User: A helix-borne tyrosine sits at the heart of this site on large ribosomal subunit protein uL6 from Ralstonia pickettii.

The target sequence is: MSRVGKAPIALPKGAEVNFAGGLLTVKGPLGTLTQPIHSLVKVNTDNGTITFAPADESREANALQGTMRALTANMVKGVTTGFERKLNLVGVGYRASVQGTALKLQLGFSHDVIHEMPEGVKAETPTQTEIIIKGSDKQKVGQVAAEVRGYRPPEPYKGKGVRYADERVILKETKKK

The starting minibinder, 63 residues long, is: NEELRRERDYLLEHVEQFEEILRKRDYLWKPNGETIPLSEKMARQIYQLYKEGLEEAERKLAQ

How do they meet?

Expert: That tyrosine, target Y151, lies against M42, I46, L49 and Y50 of the binder's second helix. The binder's first helix reaches target R152 and Y157, while two strands and their connecting loop cover target A146, R149 and P153. Every structure and outcome here is a computed prediction, not a laboratory measurement.

User: Would the binder substitution L49→H make binding worse or better?

Expert: Neither, by prediction, so the start remains the current lead. In helix 2, leucine rests on target F109, V113 and Y151. With histidine the pose shifts, and hydrogen bonds to target H111 and I114 may offset the lost packing and salt bridges.

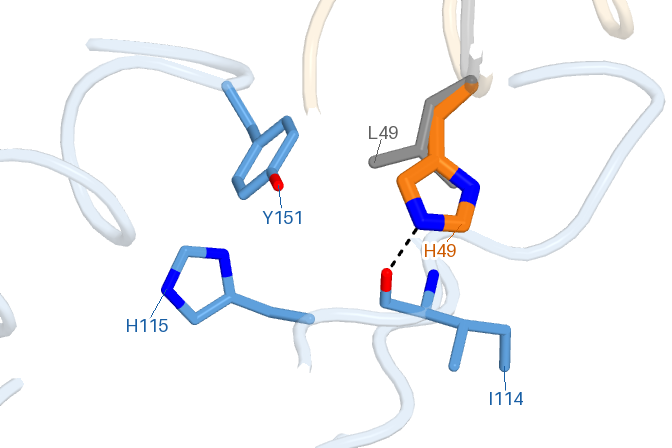
L49→H near target I114, H115 and Y151, with the old binder overlaid on the new pose (old side chain gray, new orange, target blue). Only one of the repeated predictions is pictured each time, with dashes for its possible hydrogen bonds; the text goes by what most predictions agree on, which may be fewer bonds.

User: How does Y10→K stack up against the current lead?

Expert: Far behind it in predicted binding. In helix 1, tyrosine lies against target R152 and E155 and hydrogen-bonds to the P153 backbone. The lysine design has no reliable placement, suggesting that the ring helps seat the binder.

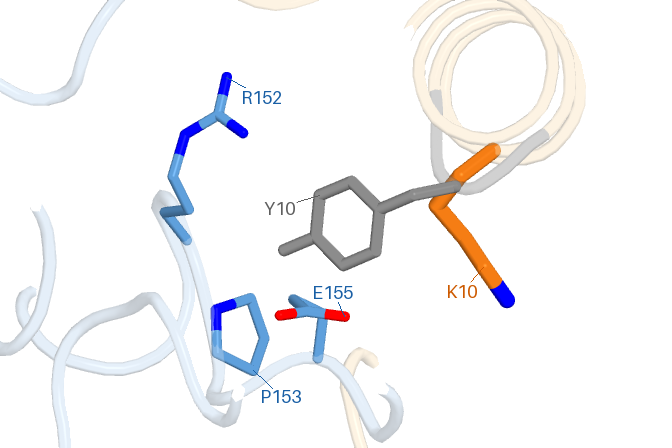
Y10→K with target R152, P153 and E155.

User: Is Y10→E affinity-enhancing, affinity-reducing or neutral?

Expert: Affinity-reducing, as modelled. Glutamate gives up target R152 and P153 and brings negative charge beside E155. Since either charge does worse here, losing the tyrosine probably matters beyond any repulsion.

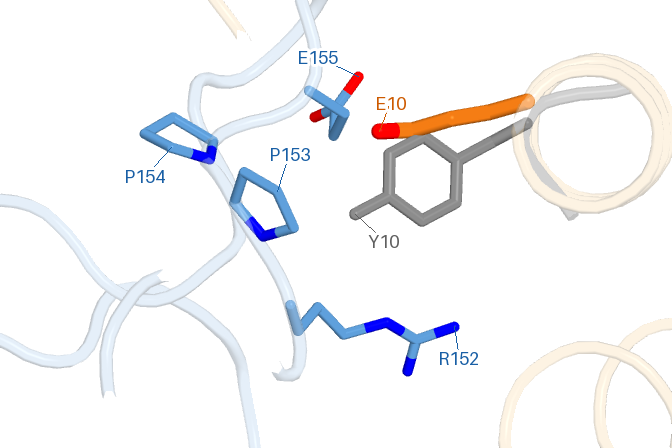
Y10→E with target R152, P153, P154 and E155.

User: Is the M42→T design predicted to be the better binder?

Expert: No, predicted worse. Both residues reach target E147 and Y151 from helix 2, and threonine adds a hydrogen bond to E147. The longer, flexible methionine may fit better, though contacts also change elsewhere.

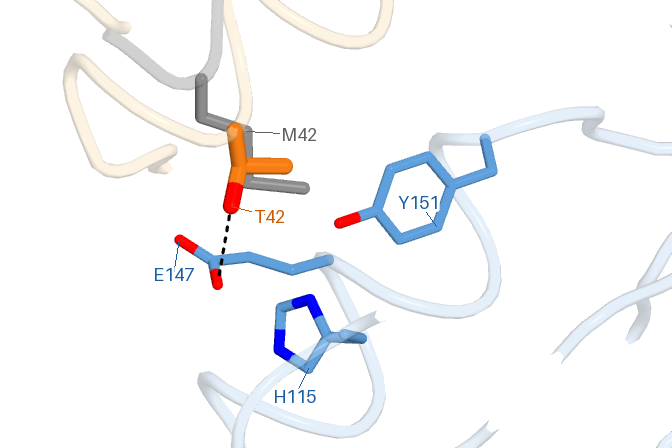
M42→T with target H115, E147 and Y151.

User: Is N32→S an improvement?

Expert: No, its predicted binding is on par. This loop residue trades a hydrogen bond to the target's P154 backbone for one to R149, apparently an even exchange between small polar side chains.

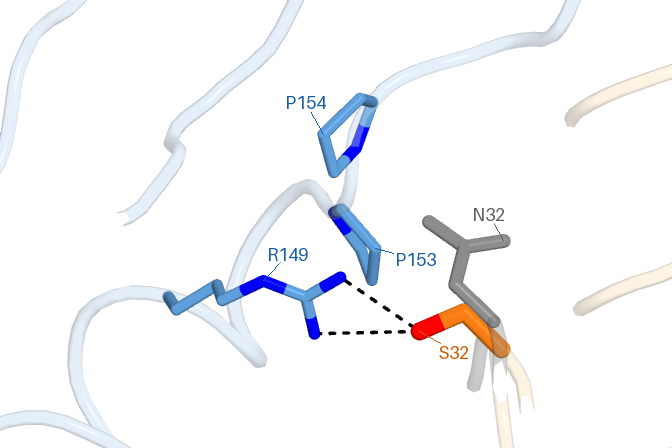
N32→S with target R149, P153 and P154.

User: Would I36→Q make binding worse or better?

Expert: Worse, by prediction. In strand 2, isoleucine covers target A146. Glutamine instead hydrogen-bonds to that residue's backbone and to target R149, while binder P37 loses its bond to target Q143. Nonpolar packing seems to suit the alanine better.

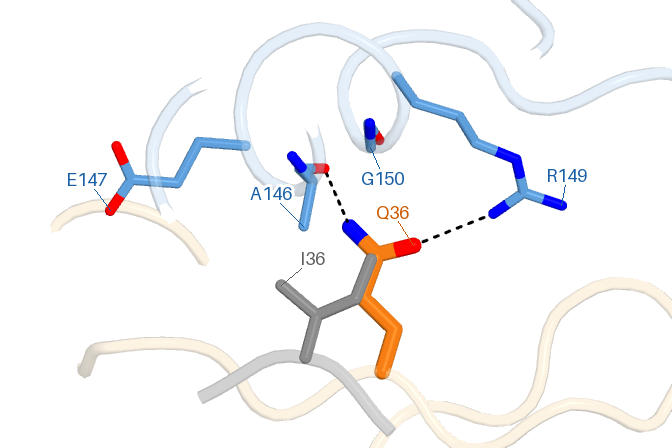
I36→Q with target A146, E147, R149 and G150.

User: How does Q45→Y compare?

Expert: Ahead in predicted binding, and it becomes the current lead. From helix 2, glutamine only grazes target V113, I114 and Y151. Tyrosine packs against V113 and Y151 and hydrogen-bonds to the I114 backbone, so its ring plausibly fills an underused hydrophobic patch.

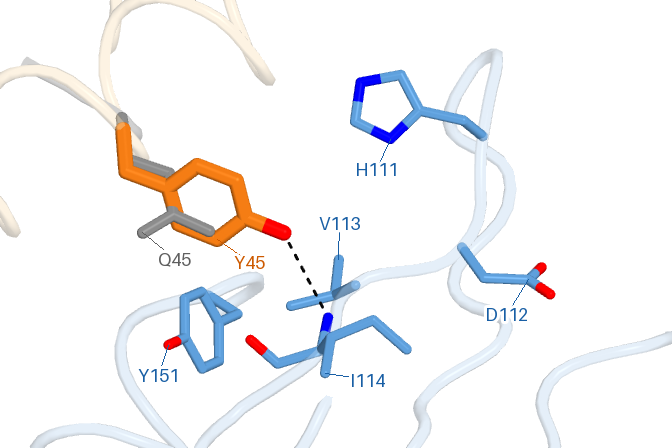
Q45→Y with target V113, I114 and Y151.

User: How would you classify R6→I for affinity?

Expert: Neutral, as modelled, so R6 stays. Either side chain leans on target Y157 from helix 1, suggesting that this contact does not need arginine's charge.

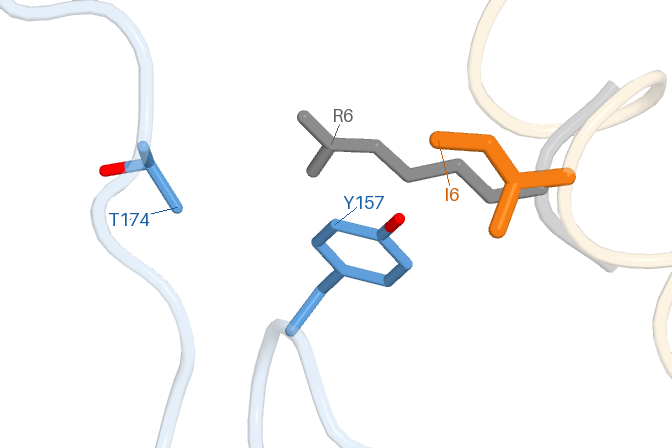
R6→I with target Y157 and T174.

User: Is a design with P31→M, Y45→W and E56→L the better binder?

Expert: No, predicted worse. In strand 1, methionine keeps proline's contact with target P153. Tryptophan moves onto target I114 and H115, giving up tyrosine's hydrogen bond and its packing with V113 and Y151. In helix 2, leucine just brushes target G108, where glutamate has no steady partner. Position 45 is a plausible cause, but the three effects cannot be separated.

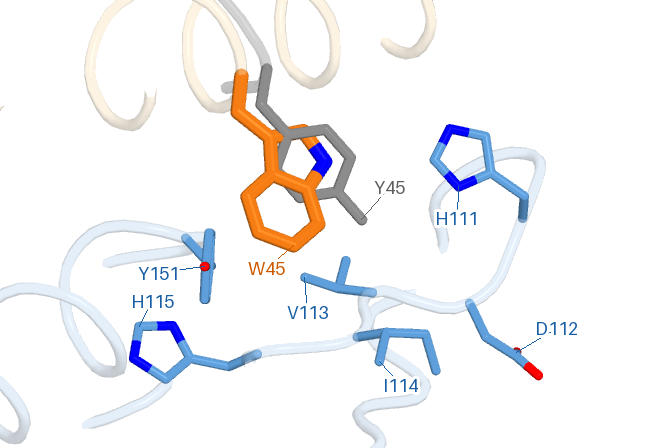
Y45→W with target V113, I114, H115 and Y151.

User: Is Y10→E an improvement with binder Y45 in place?

Expert: No, it is a slight predicted step backward. Glutamate again sits near the like charge of target E155 and loses tyrosine's contacts. Binder W29 also comes away from target G150 and P153.

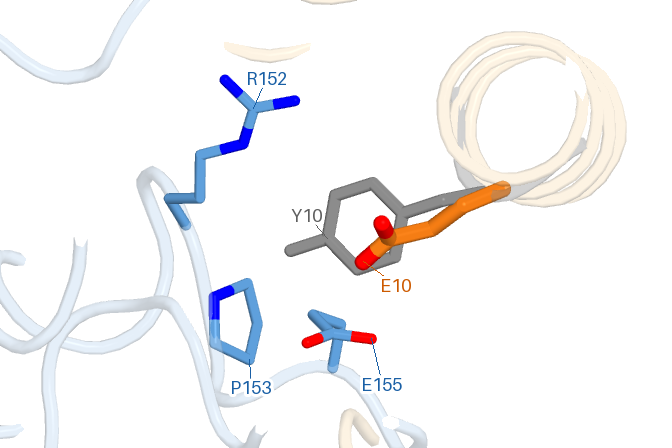
Y10→E with target R152, P153 and E155.

User: Would R6→M, N32→F and L49→Y together make binding worse or better?

Expert: Far worse, by prediction. In the current lead, R6 meets target Y157, N32 skims target R149, P153 and P154, and L49 sits against target F109, V113 and Y151. The new rings might crowd the interface, but without a dependable pose no single substitution can be blamed.

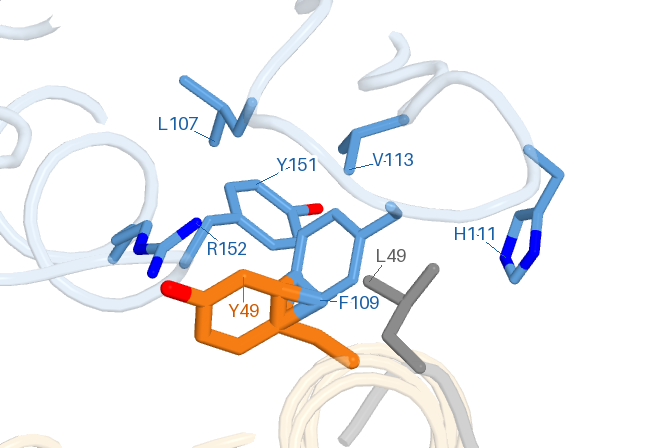
L49→Y with target F109, H111, V113 and Y151.

User: How does R6→N stack up?

Expert: Roughly level in predicted binding, leaving the current lead unchanged. Asparagine contacts target Y157 just as arginine and isoleucine do, so the position looks tolerant.

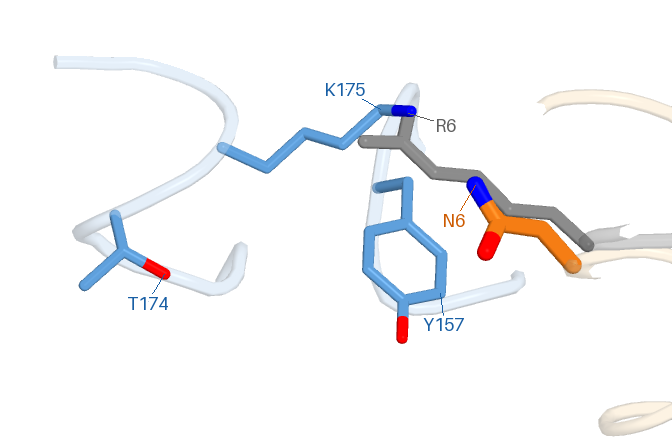
R6→N with target Y157, T174 and K175.

User: Is L49→Q affinity-enhancing, affinity-reducing or neutral?

Expert: Strongly affinity-reducing, as modelled. Glutamine keeps target F109 and V113 but loses Y151, and binder M42 slips off target H115 and E147. A flexible amide may be costly to bury here. Losing Y151 cannot be the whole reason, since the histidine design also loses it and stays level.

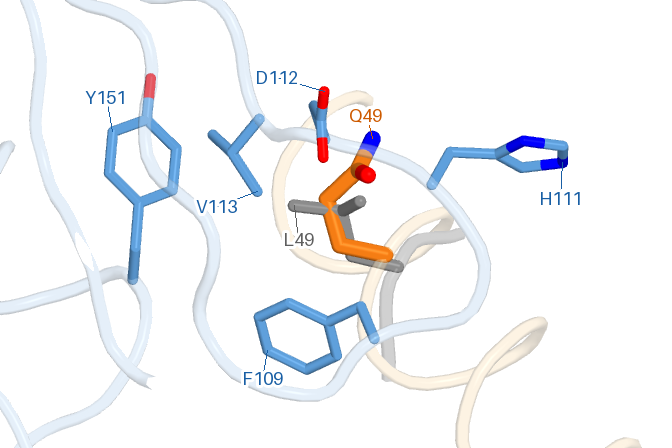
L49→Q with target F109, V113 and Y151.

User: Is the N32→L design the better binder?

Expert: Yes, predicted better, and it becomes the current lead, retaining Y45. Where asparagine makes only glancing contact, leucine settles against target R149 and P154. Covering their hydrocarbon portions seems to outweigh binder W29 leaving target G150 and P153.

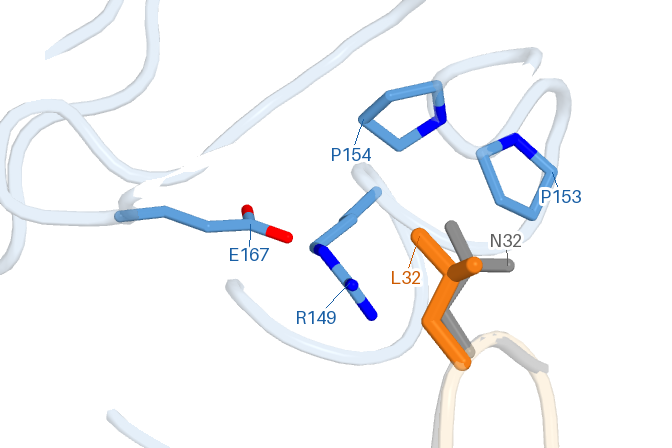
N32→L with target R149, P153 and P154.

User: Is the combination of L32→D, L49→H and A57→Y an improvement?

Expert: Yes, a predicted improvement, and all three carry forward. Aspartate swaps leucine's packing for a salt bridge to target R149, despite nearby E167. Histidine keeps leucine's contacts with target F109, V113 and Y151, adding hydrogen bonds to H111 and the Y151 backbone. In helix 2, where alanine has no lasting contact, tyrosine lies on target F109 and hydrogen-bonds to R152. None earns individual credit; L49→H alone is neutral in the starting design.

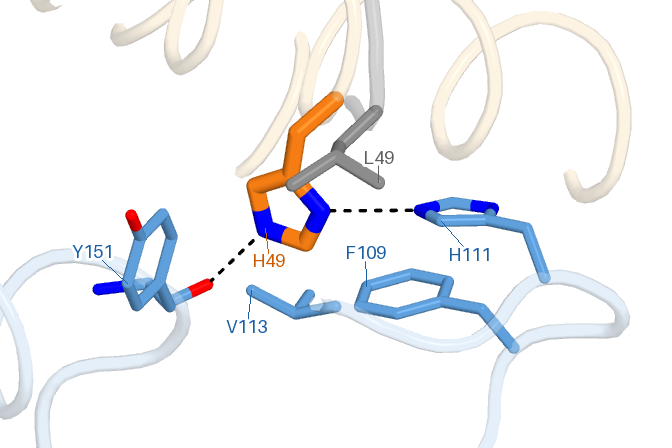
L49→H with target F109, H111, V113 and Y151.

User: Would P31→V make binding worse or better?

Expert: Better, by prediction, making this the current lead. In the preceding design, the strand 1 proline has no steady target contact. Valine restores packing against target P153, and binder D32 now rests against target R149 too. Valine's preference for strands may help.

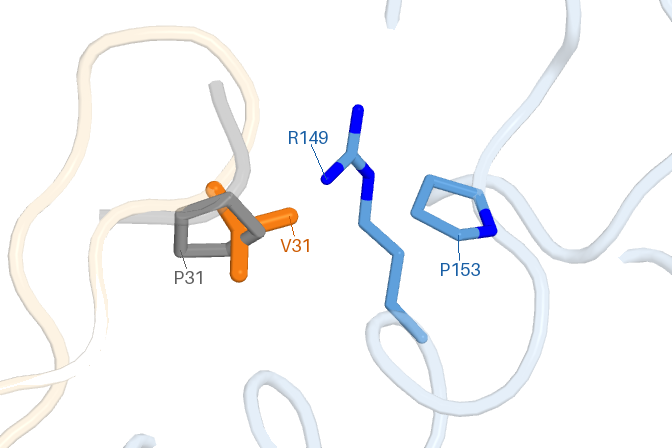
P31→V with target R149 and P153.

User: How does a design with D32→F, E34→I and Y57→K compare?

Expert: Far behind in predicted binding. It removes the charge that pairs with target R149, a strand 2 glutamate that grazes target Y164, and the tyrosine that meets target F109 and R152. No trustworthy pose emerges, so which loss matters is uncertain.

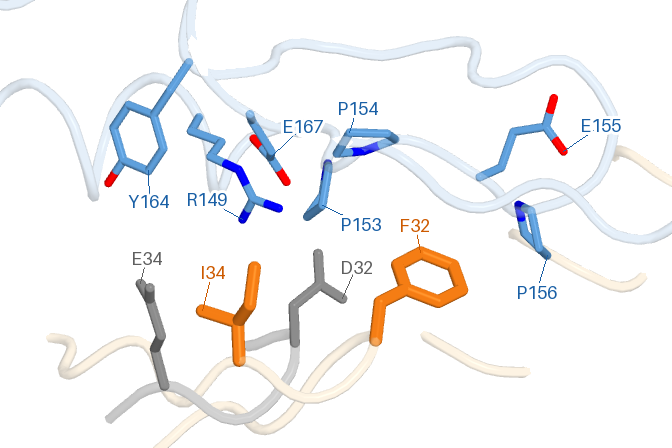
D32→F and E34→I with target R149, P154, Y164 and E167.

User: Which design ranks highest overall?

Expert: The one carrying P31→V, N32→D, Q45→Y, L49→H and A57→Y. It is predicted to bind far better than the start, with a confidently modelled interface.

Its sequence is: NEELRRERDYLLEHVEQFEEILRKRDYLWKVDGETIPLSEKMARYIYQHYKEGLEEYERKLAQ

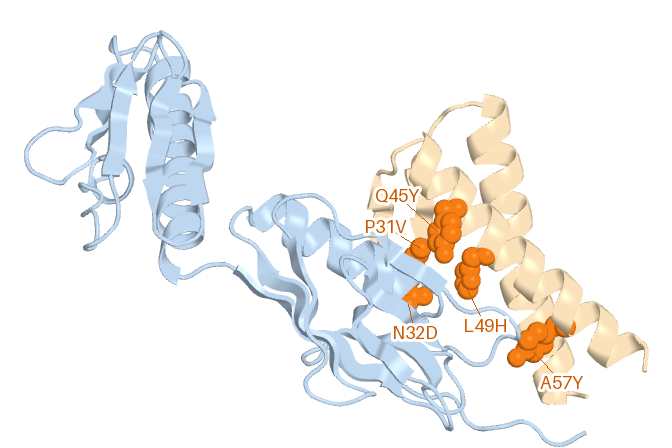
The final complex, with the target pale blue, the binder pale orange and side chains differing from the start as orange spheres.

User: What does this target want from a binder?

Expert: The predictions favor covering target F109, V113 and Y151 with side chains that pack and can also hydrogen-bond. On the binder, that means tyrosine at 45, leucine or histidine at 49, and perhaps tyrosine at 57, which is supported only in combination. They also favor tyrosine at 10 and valine at 31 against target P153, isoleucine at 36 over target A146, and methionine at 42. Binder position 32 can engage target R149 through leucine's packing or, in combination, aspartate's charge, while position 6 accepts varied side chains.

They argue against charge at binder position 10, glutamine at 36 or 49, and threonine at 42. A new hydrogen bond appears most useful when it accompanies good packing.